# Shaping a minibinder against a plant oxidoreductase-like protein

The target is a Gfo/Idh/MocA-like oxidoreductase N-terminal domain-containing protein from flowering plants (Mesangiospermae). The site is a largely hydrophobic surface of strands, helices and loops, edged with polar groups.

Target sequence, possibly a single domain: MSPPPPIRFGVIGCADIARKVSRAISLSPHATLYAVGSRSLSKAQTFAKSNNFPDDAKVYGSYEELLDDPNVDAVYVPLPTSLHLRWAVIAAKKGKHVLLEKPVALSAVEFDEIVVACESSGVQLMDGTMWMHHPRTSFMKEFLSDANRFGQLKSVCI

Starting binder: SNKLQVYIIFILIKILLYFMMINDDDDDDDDDDDDADDKLIELAKFLRKTYNFAMEIIEKANQ

Predicted complex (target, then binder):
Amino acid sequence: MSPPPPIRFGVIGCADIARKVSRAISLSPHATLYAVGSRSLSKAQTFAKSNNFPDDAKVYGSYEELLDDPNVDAVYVPLPTSLHLRWAVIAAKKGKHVLLEKPVALSAVEFDEIVVACESSGVQLMDGTMWMHHPRTSFMKEFLSDANRFGQLKSVCI
Amino acid sequence: SNKLQVYIIFILIKILLYFMMINDDDDDDDDDDDDADDKLIELAKFLRKTYNFAMEIIEKANQ
Repeated sequence: MSPPPPIRFGVIGCADIARKVSRAISLSPHATLYAVGSRSLSKAQTFAKSNNFPDDAKVYGSYEELLDDPNVDAVYVPLPTSLHLRWAVIAAKKGKHVLLEKPVALSAVEFDEIVVACESSGVQLMDGTMWMHHPRTSFMKEFLSDANRFGQLKSVCI
Repeated sequence: SNKLQVYIIFILIKILLYFMMINDDDDDDDDDDDDADDKLIELAKFLRKTYNFAMEIIEKANQ
């Protein structure tokens, strides 16, 4: 029947690394740059414009306003690691899937708390490190190494 | 729930990020940045086709 709707991403924080991640989201199949939030509304507005967010993207002056938007499906969290526990747990309890910037947590205890919150809320958690060890990741590494598809990729791997 | 879809999409986003990161290691702004962007666009097109095919297979398996 109808294909599933695209995953609508919210970016909570206007960090430099979020520029590349925003571009990756915009290029990804079935994902959209739906919203961006910052503690400063003007910073969020500038970030959306500078990074080619869609004209109808939502711009919020707080993280909680973004997380209260029922149309946000998933969030990318480029905040300092010391804030990951707080905001990942809030996002998970509001039903948002969570993509955390590395490193995921300050300690194993904080990491376990994030995982428990996501599992008990039924949402997906991912960070930059975990997918590299998944069996399907080995397939993706071979895929990226196919020089015939992508021309010459320099020093591809890992 | 849509956890499987989201899991796949997270992986595809990280593949695109990885590609962007390894091309930034050259860090030479005056040489063929257009060529790197073209390769990124080609990768994105391929990932879209792969995603569509995978989701068709998953949908048929669930019937």

The 63-residue binder has two helices joined by an acidic loop, and helix 1 makes most of the initial contacts. Every structure and outcome here comes from prediction, not measurement. Each trial swaps binder residues in the parent, the best design so far.

Trial 1. The V6->R, A44->G variant, modelled with the target, seems a far weaker binder. No reliable pose emerges. V6 sits against target I7, H97 and Q124, where arginine may be too long, while glycine removes the methyl touching target L27 and may loosen helix 2.

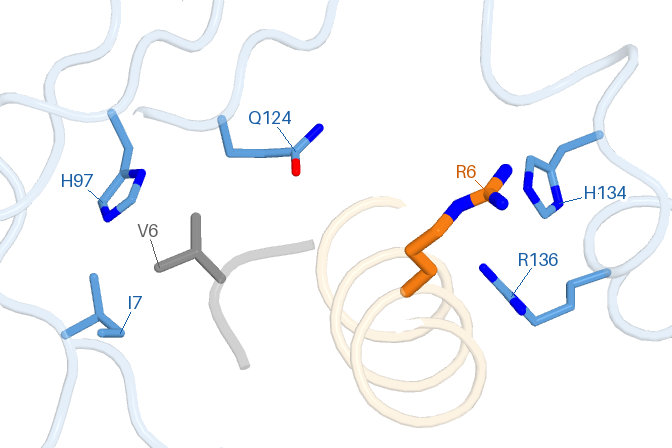
V6->R overlaid on the parent's pose near target I7, H97 and Q124, with the old side chain gray, the new orange and target residues blue. Throughout, dashed lines are the polar contacts of just the one model drawn; the text follows the consensus of the predictions, so the two can differ.

Trial 2. I9->L with L12->I: probably a better binder, by prediction. Position 9 keeps target I7 and trades F9 and H30 for P29, which position 12 still touches. Only branching changes, so shape is the likely cause. Both swaps carry forward.

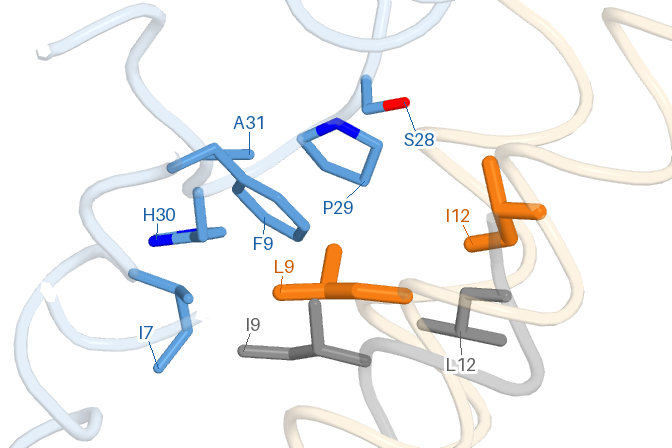
I9->L and L12->I beside target I7, F9, P29 and H30.

Trial 3. Predicted affinity after I12->V, I15->V, L40->P and L43->V falls far below the parent's, with no dependable pose. The valines shorten side chains that meet target P29, L144 and F150, and proline probably disrupts helix 2 beside target L27.

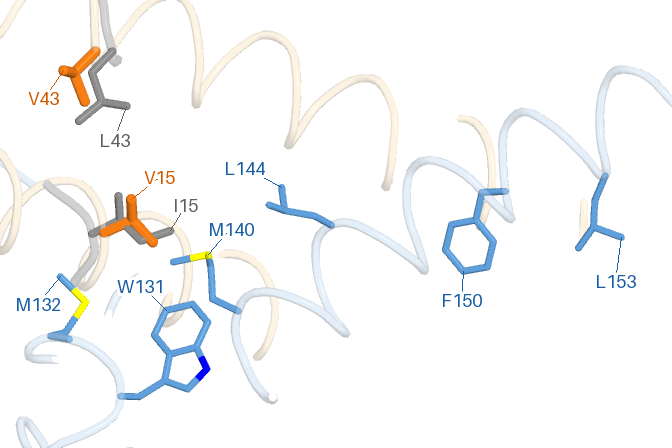
I15->V and L43->V near target M140, L144 and F150.

Trial 4. Modelled in complex, the K14->E, M21->I variant seems to bind no differently. Glutamate loses lysine's hydrogen bond to the target D127 backbone but keeps target L99 and gains W131. I21 only grazes target I17 and K20. That bond appears dispensable here, and the parent stays.

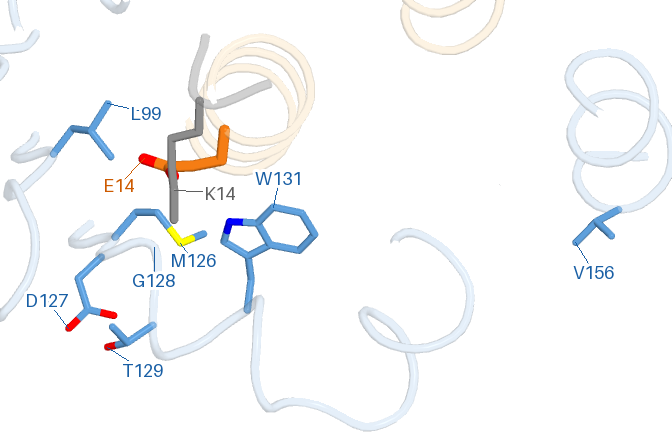
K14->E among target L99, D127 and W131.

Trial 5. I13->V, K14->Y, Y18->F and N52->G: probably a worse binder in the model. Y14 hydrogen-bonds to the backbone of target L100 and G128, and F18 reaches target W131 and L144. The shorter V13 loses target F9, however, which may outweigh those gains.

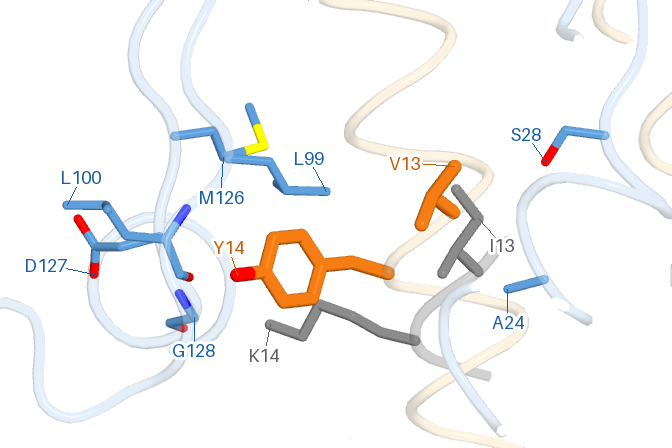
K14->Y and I13->V with target A24, L99, L100 and G128.

Trial 6. Following Y7->N, L9->M, I15->V and F53->L, computed affinity decreases. Position 7 loses target M126 and position 53 loses target F143. Removing two aromatic rings plausibly costs more than M9 recovers against target F9, H30 and A31.

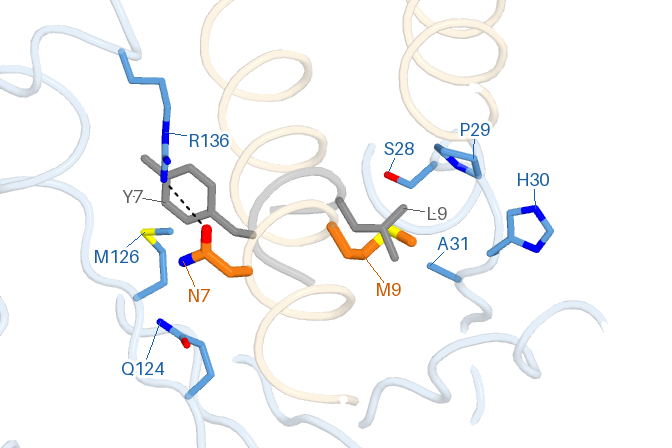
L9->M and Y7->N with target P29, H30, Q124 and M126.

Trial 7. The Y7->L, F10->Y, Y18->L, Y51->V variant is modelled as a much weaker binder, without a convincing pose. F10 normally nestles among target F9, A74, V98, L99 and M126. Burying a hydroxyl there could be costly, though three tyrosines also disappear.

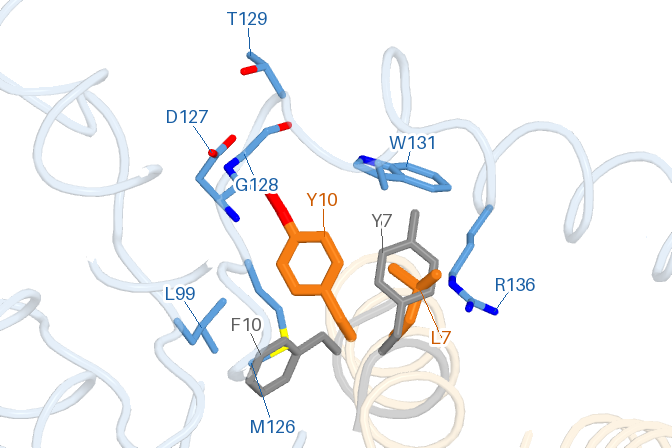
F10->Y and Y7->L near target L99, M126 and W131.

Trial 8. Q5->N, D37->I, E42->Q and F53->A: predicted to bind far worse. The pose is uncertain, but the swaps threaten Q5's hydrogen bond to the target P5 backbone, and remove both the charge paired with target R23 and the ring against target F143.

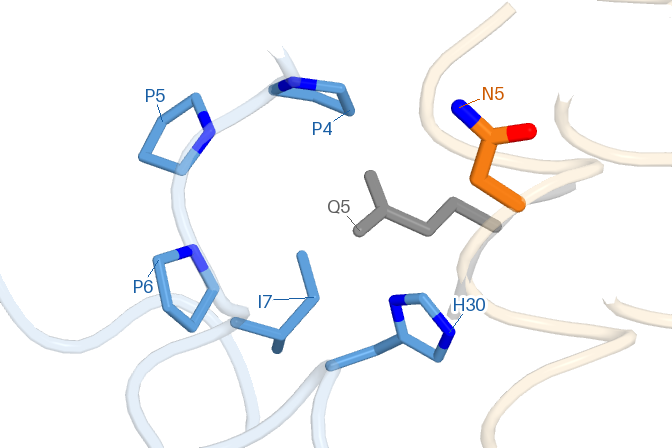
Q5->N beside target P4, P5 and I7.

Trial 9. Expected affinity with I15->V, L16->F, T50->S and E59->Q drops below the parent's. V15 adds target M140, F16 adds target S28, and the other two keep their neighbours. The contacts do not explain the decline.

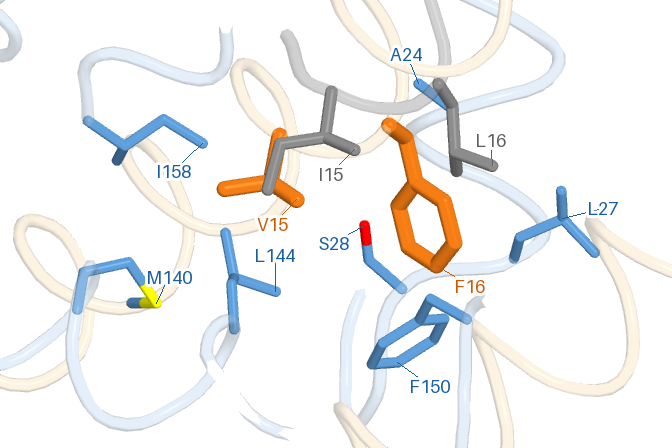
L16->F and I15->V with target A24, L27, S28 and L144.

Trial 10. The Y7->N, L9->I, M21->F, F46->T variant looks weaker when modelled, and its pose shifts. F21 keeps target I17 and K20, but N7 loses target M126, I9 leaves target P29 and T46 lets go of target F150. Small polar residues seem poor substitutes for these rings.

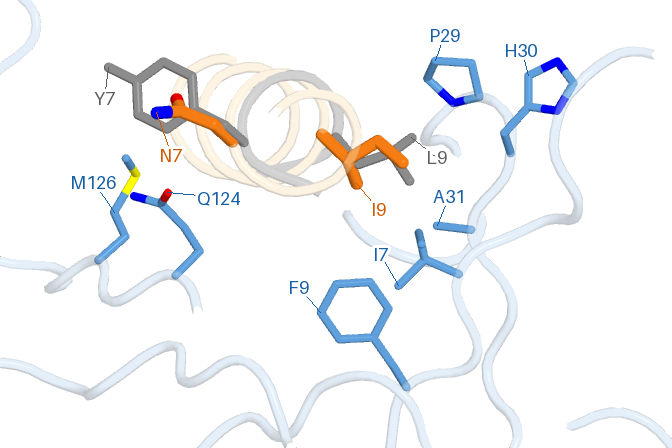
L9->I and Y7->N near target I7, F9, Q124 and M126.

Trial 11. I12->L, I13->L, L40->A and L47->Y: probably a much worse binder, as computed. The pose moves, and although L13 adds target A24, binder positions 9, 12 and 51 all lose target P29, while A40 loses target L27. Releasing this edge of the site may explain the drop.

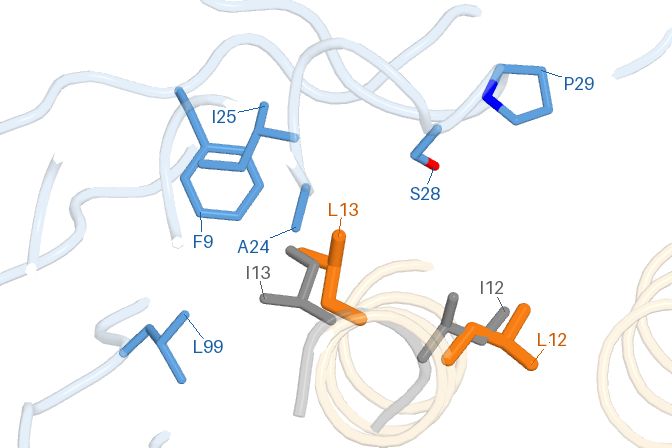
I13->L and I12->L beside target F9, A24, I25 and P29.

Trial 12. With V6->A, I15->Q, L17->A and M21->I, predicted affinity increases. Both alanines make less contact, Q15 moves from target L144 to P135, and I21 adds target M130. Smaller side chains may let helix 1 settle into the shifted pose seen here, but no swap is isolated. All four enter the parent.

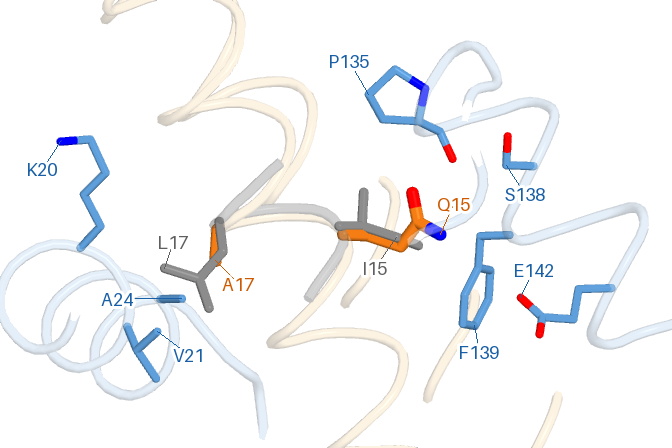
I15->Q and L17->A with target V21, A24, P135 and F139.

Trial 13. The modelled L9->I, K14->Y, F46->Y, N62->Q variant appears to bind more weakly. Y14 again bonds to the target backbone at L100 and G128, but Y46 loses target R136, and binder N2 and K3 lose target H97. Those losses may matter more.

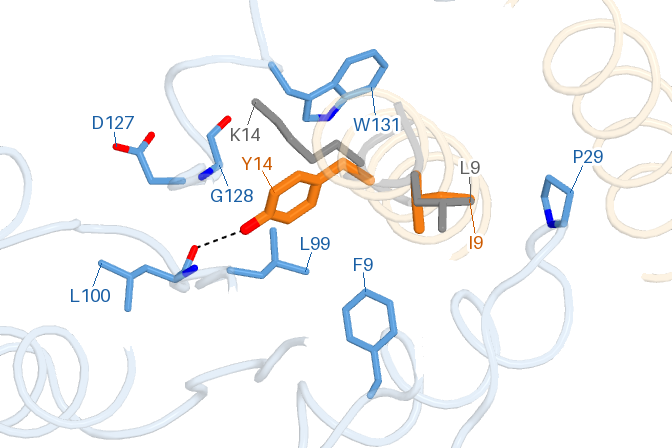
K14->Y and L9->I among target F9, P29, L100 and G128.

Trial 14. L4->A, I11->Y, A54->L and E59->R: probably a better binder, the prediction suggests. Y11 lies against target W131 and F139, and L54 extends from target F143 to M140 and L144. A4 meets target R149, while R59 has no lasting partner. Fuller hydrophobic coverage is a plausible cause, and all four swaps are kept.

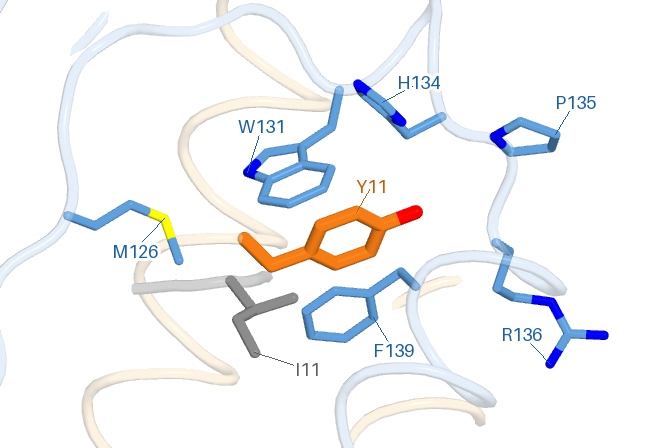
I11->Y beside target M126, W131 and F139.

Trial 15. After Y7->L, M20->I, F46->E and L54->D, computed affinity declines. In a shifted pose, L7 retains only target Q124, E46 loses target R136 and I20 keeps its neighbours. D54 forms a salt bridge with target R136 but gives up F143 and L144, apparently a poor trade.

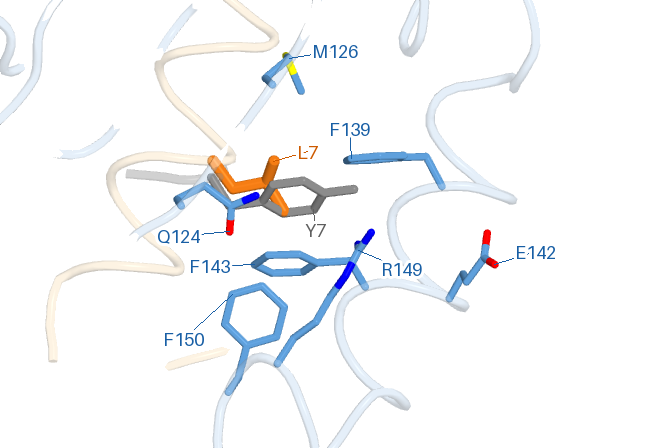
Y7->L among target Q124, M126, F139 and F143.

Trial 16. The D24->R, F46->H, R48->K, T50->V variant is modelled to bind about as well as the parent, which stays. R24 loses the salt bridge to target K20, while H46 gains a hydrogen bond to target R136. K48 and V50 keep the same partners. The changes may cancel, or each may matter little.

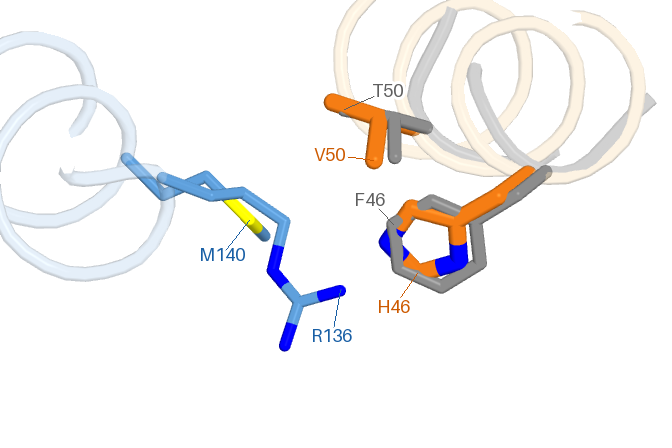
T50->V and F46->H beside target R136 and M140.

Trial 17. L9->I, Q15->I, Y18->S and K45->E: expected to bind far worse. As the pose shifts, I9 trades target P29 and A31 for F9 and H30, and S18 loses target M132. Isoleucine cannot make Q15's hydrogen bond to the target W131 backbone, which may help position the helix.

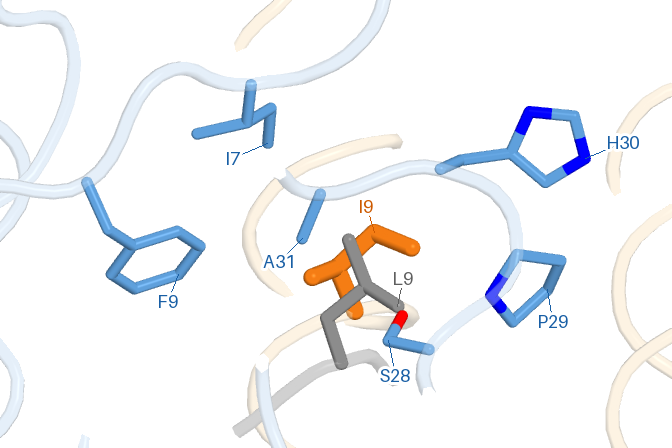
L9->I among target I7, F9, P29 and H30.

Trial 18. Predicted affinity following I8->M, Y11->S, Y18->M and T50->E is lower than the parent's. M8 loses target F143, S11 loses target W131 and F139, M18 loses target M132, and E50 loses target R136. Thinner packing along helix 1 is a likely contributor.

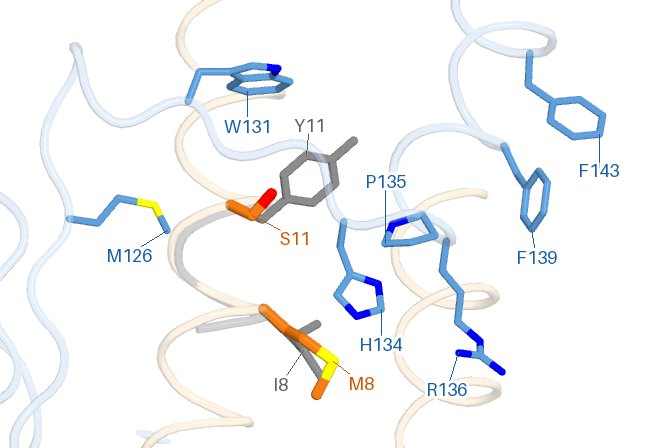
Y11->S and I8->M near target W131, F139 and F143.

The best design comes from trial 14 and also carries the swaps of trials 2 and 12. It is predicted to bind far better than the start, with a confidently modelled interface.

Final binder: SNKAQAYILFYIIKQLAYFMIINDDDDDDDDDDDDADDKLIELAKFLRKTYNFLMEIIRKANQ

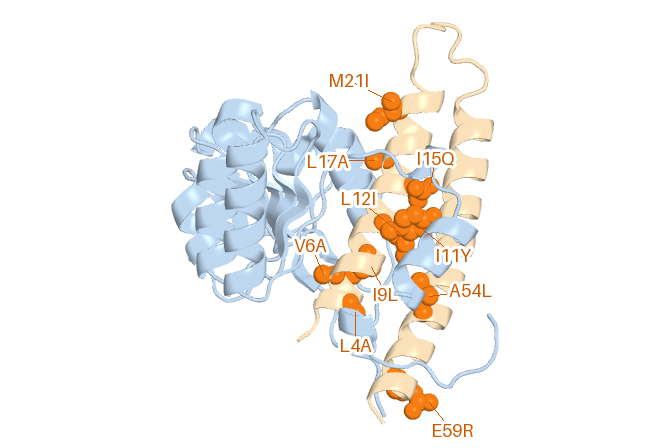
The final complex, with the target pale blue, the binder pale orange and side chains that differ from the start as orange spheres.

What does this target want? Since swaps always come in groups, preferences at single positions are inferences. The predictions favor an aromatic face on helix 1: F10 against the target's strands, Y7 across target M126, F139 and F143, and Y11 beside target W131. They also favor L9 and I12 at target P29, I13 at target F9, and a polar Q15 that reaches the target backbone. Alanine suffices at binder positions 4, 6 and 17. On helix 2, they favor large hydrophobic residues, with L40 at target L27 and F53 and L54 around target M140.

The predictions disfavor designs that strip the rings from binder positions 7 or 11, return isoleucine to 9, put tyrosine at 10 or 14, place charge at 6 or 54, or bring proline or glycine into helix 2. Extra hydrogen bonds and salt bridges do not appear to make up for lost hydrophobic fit.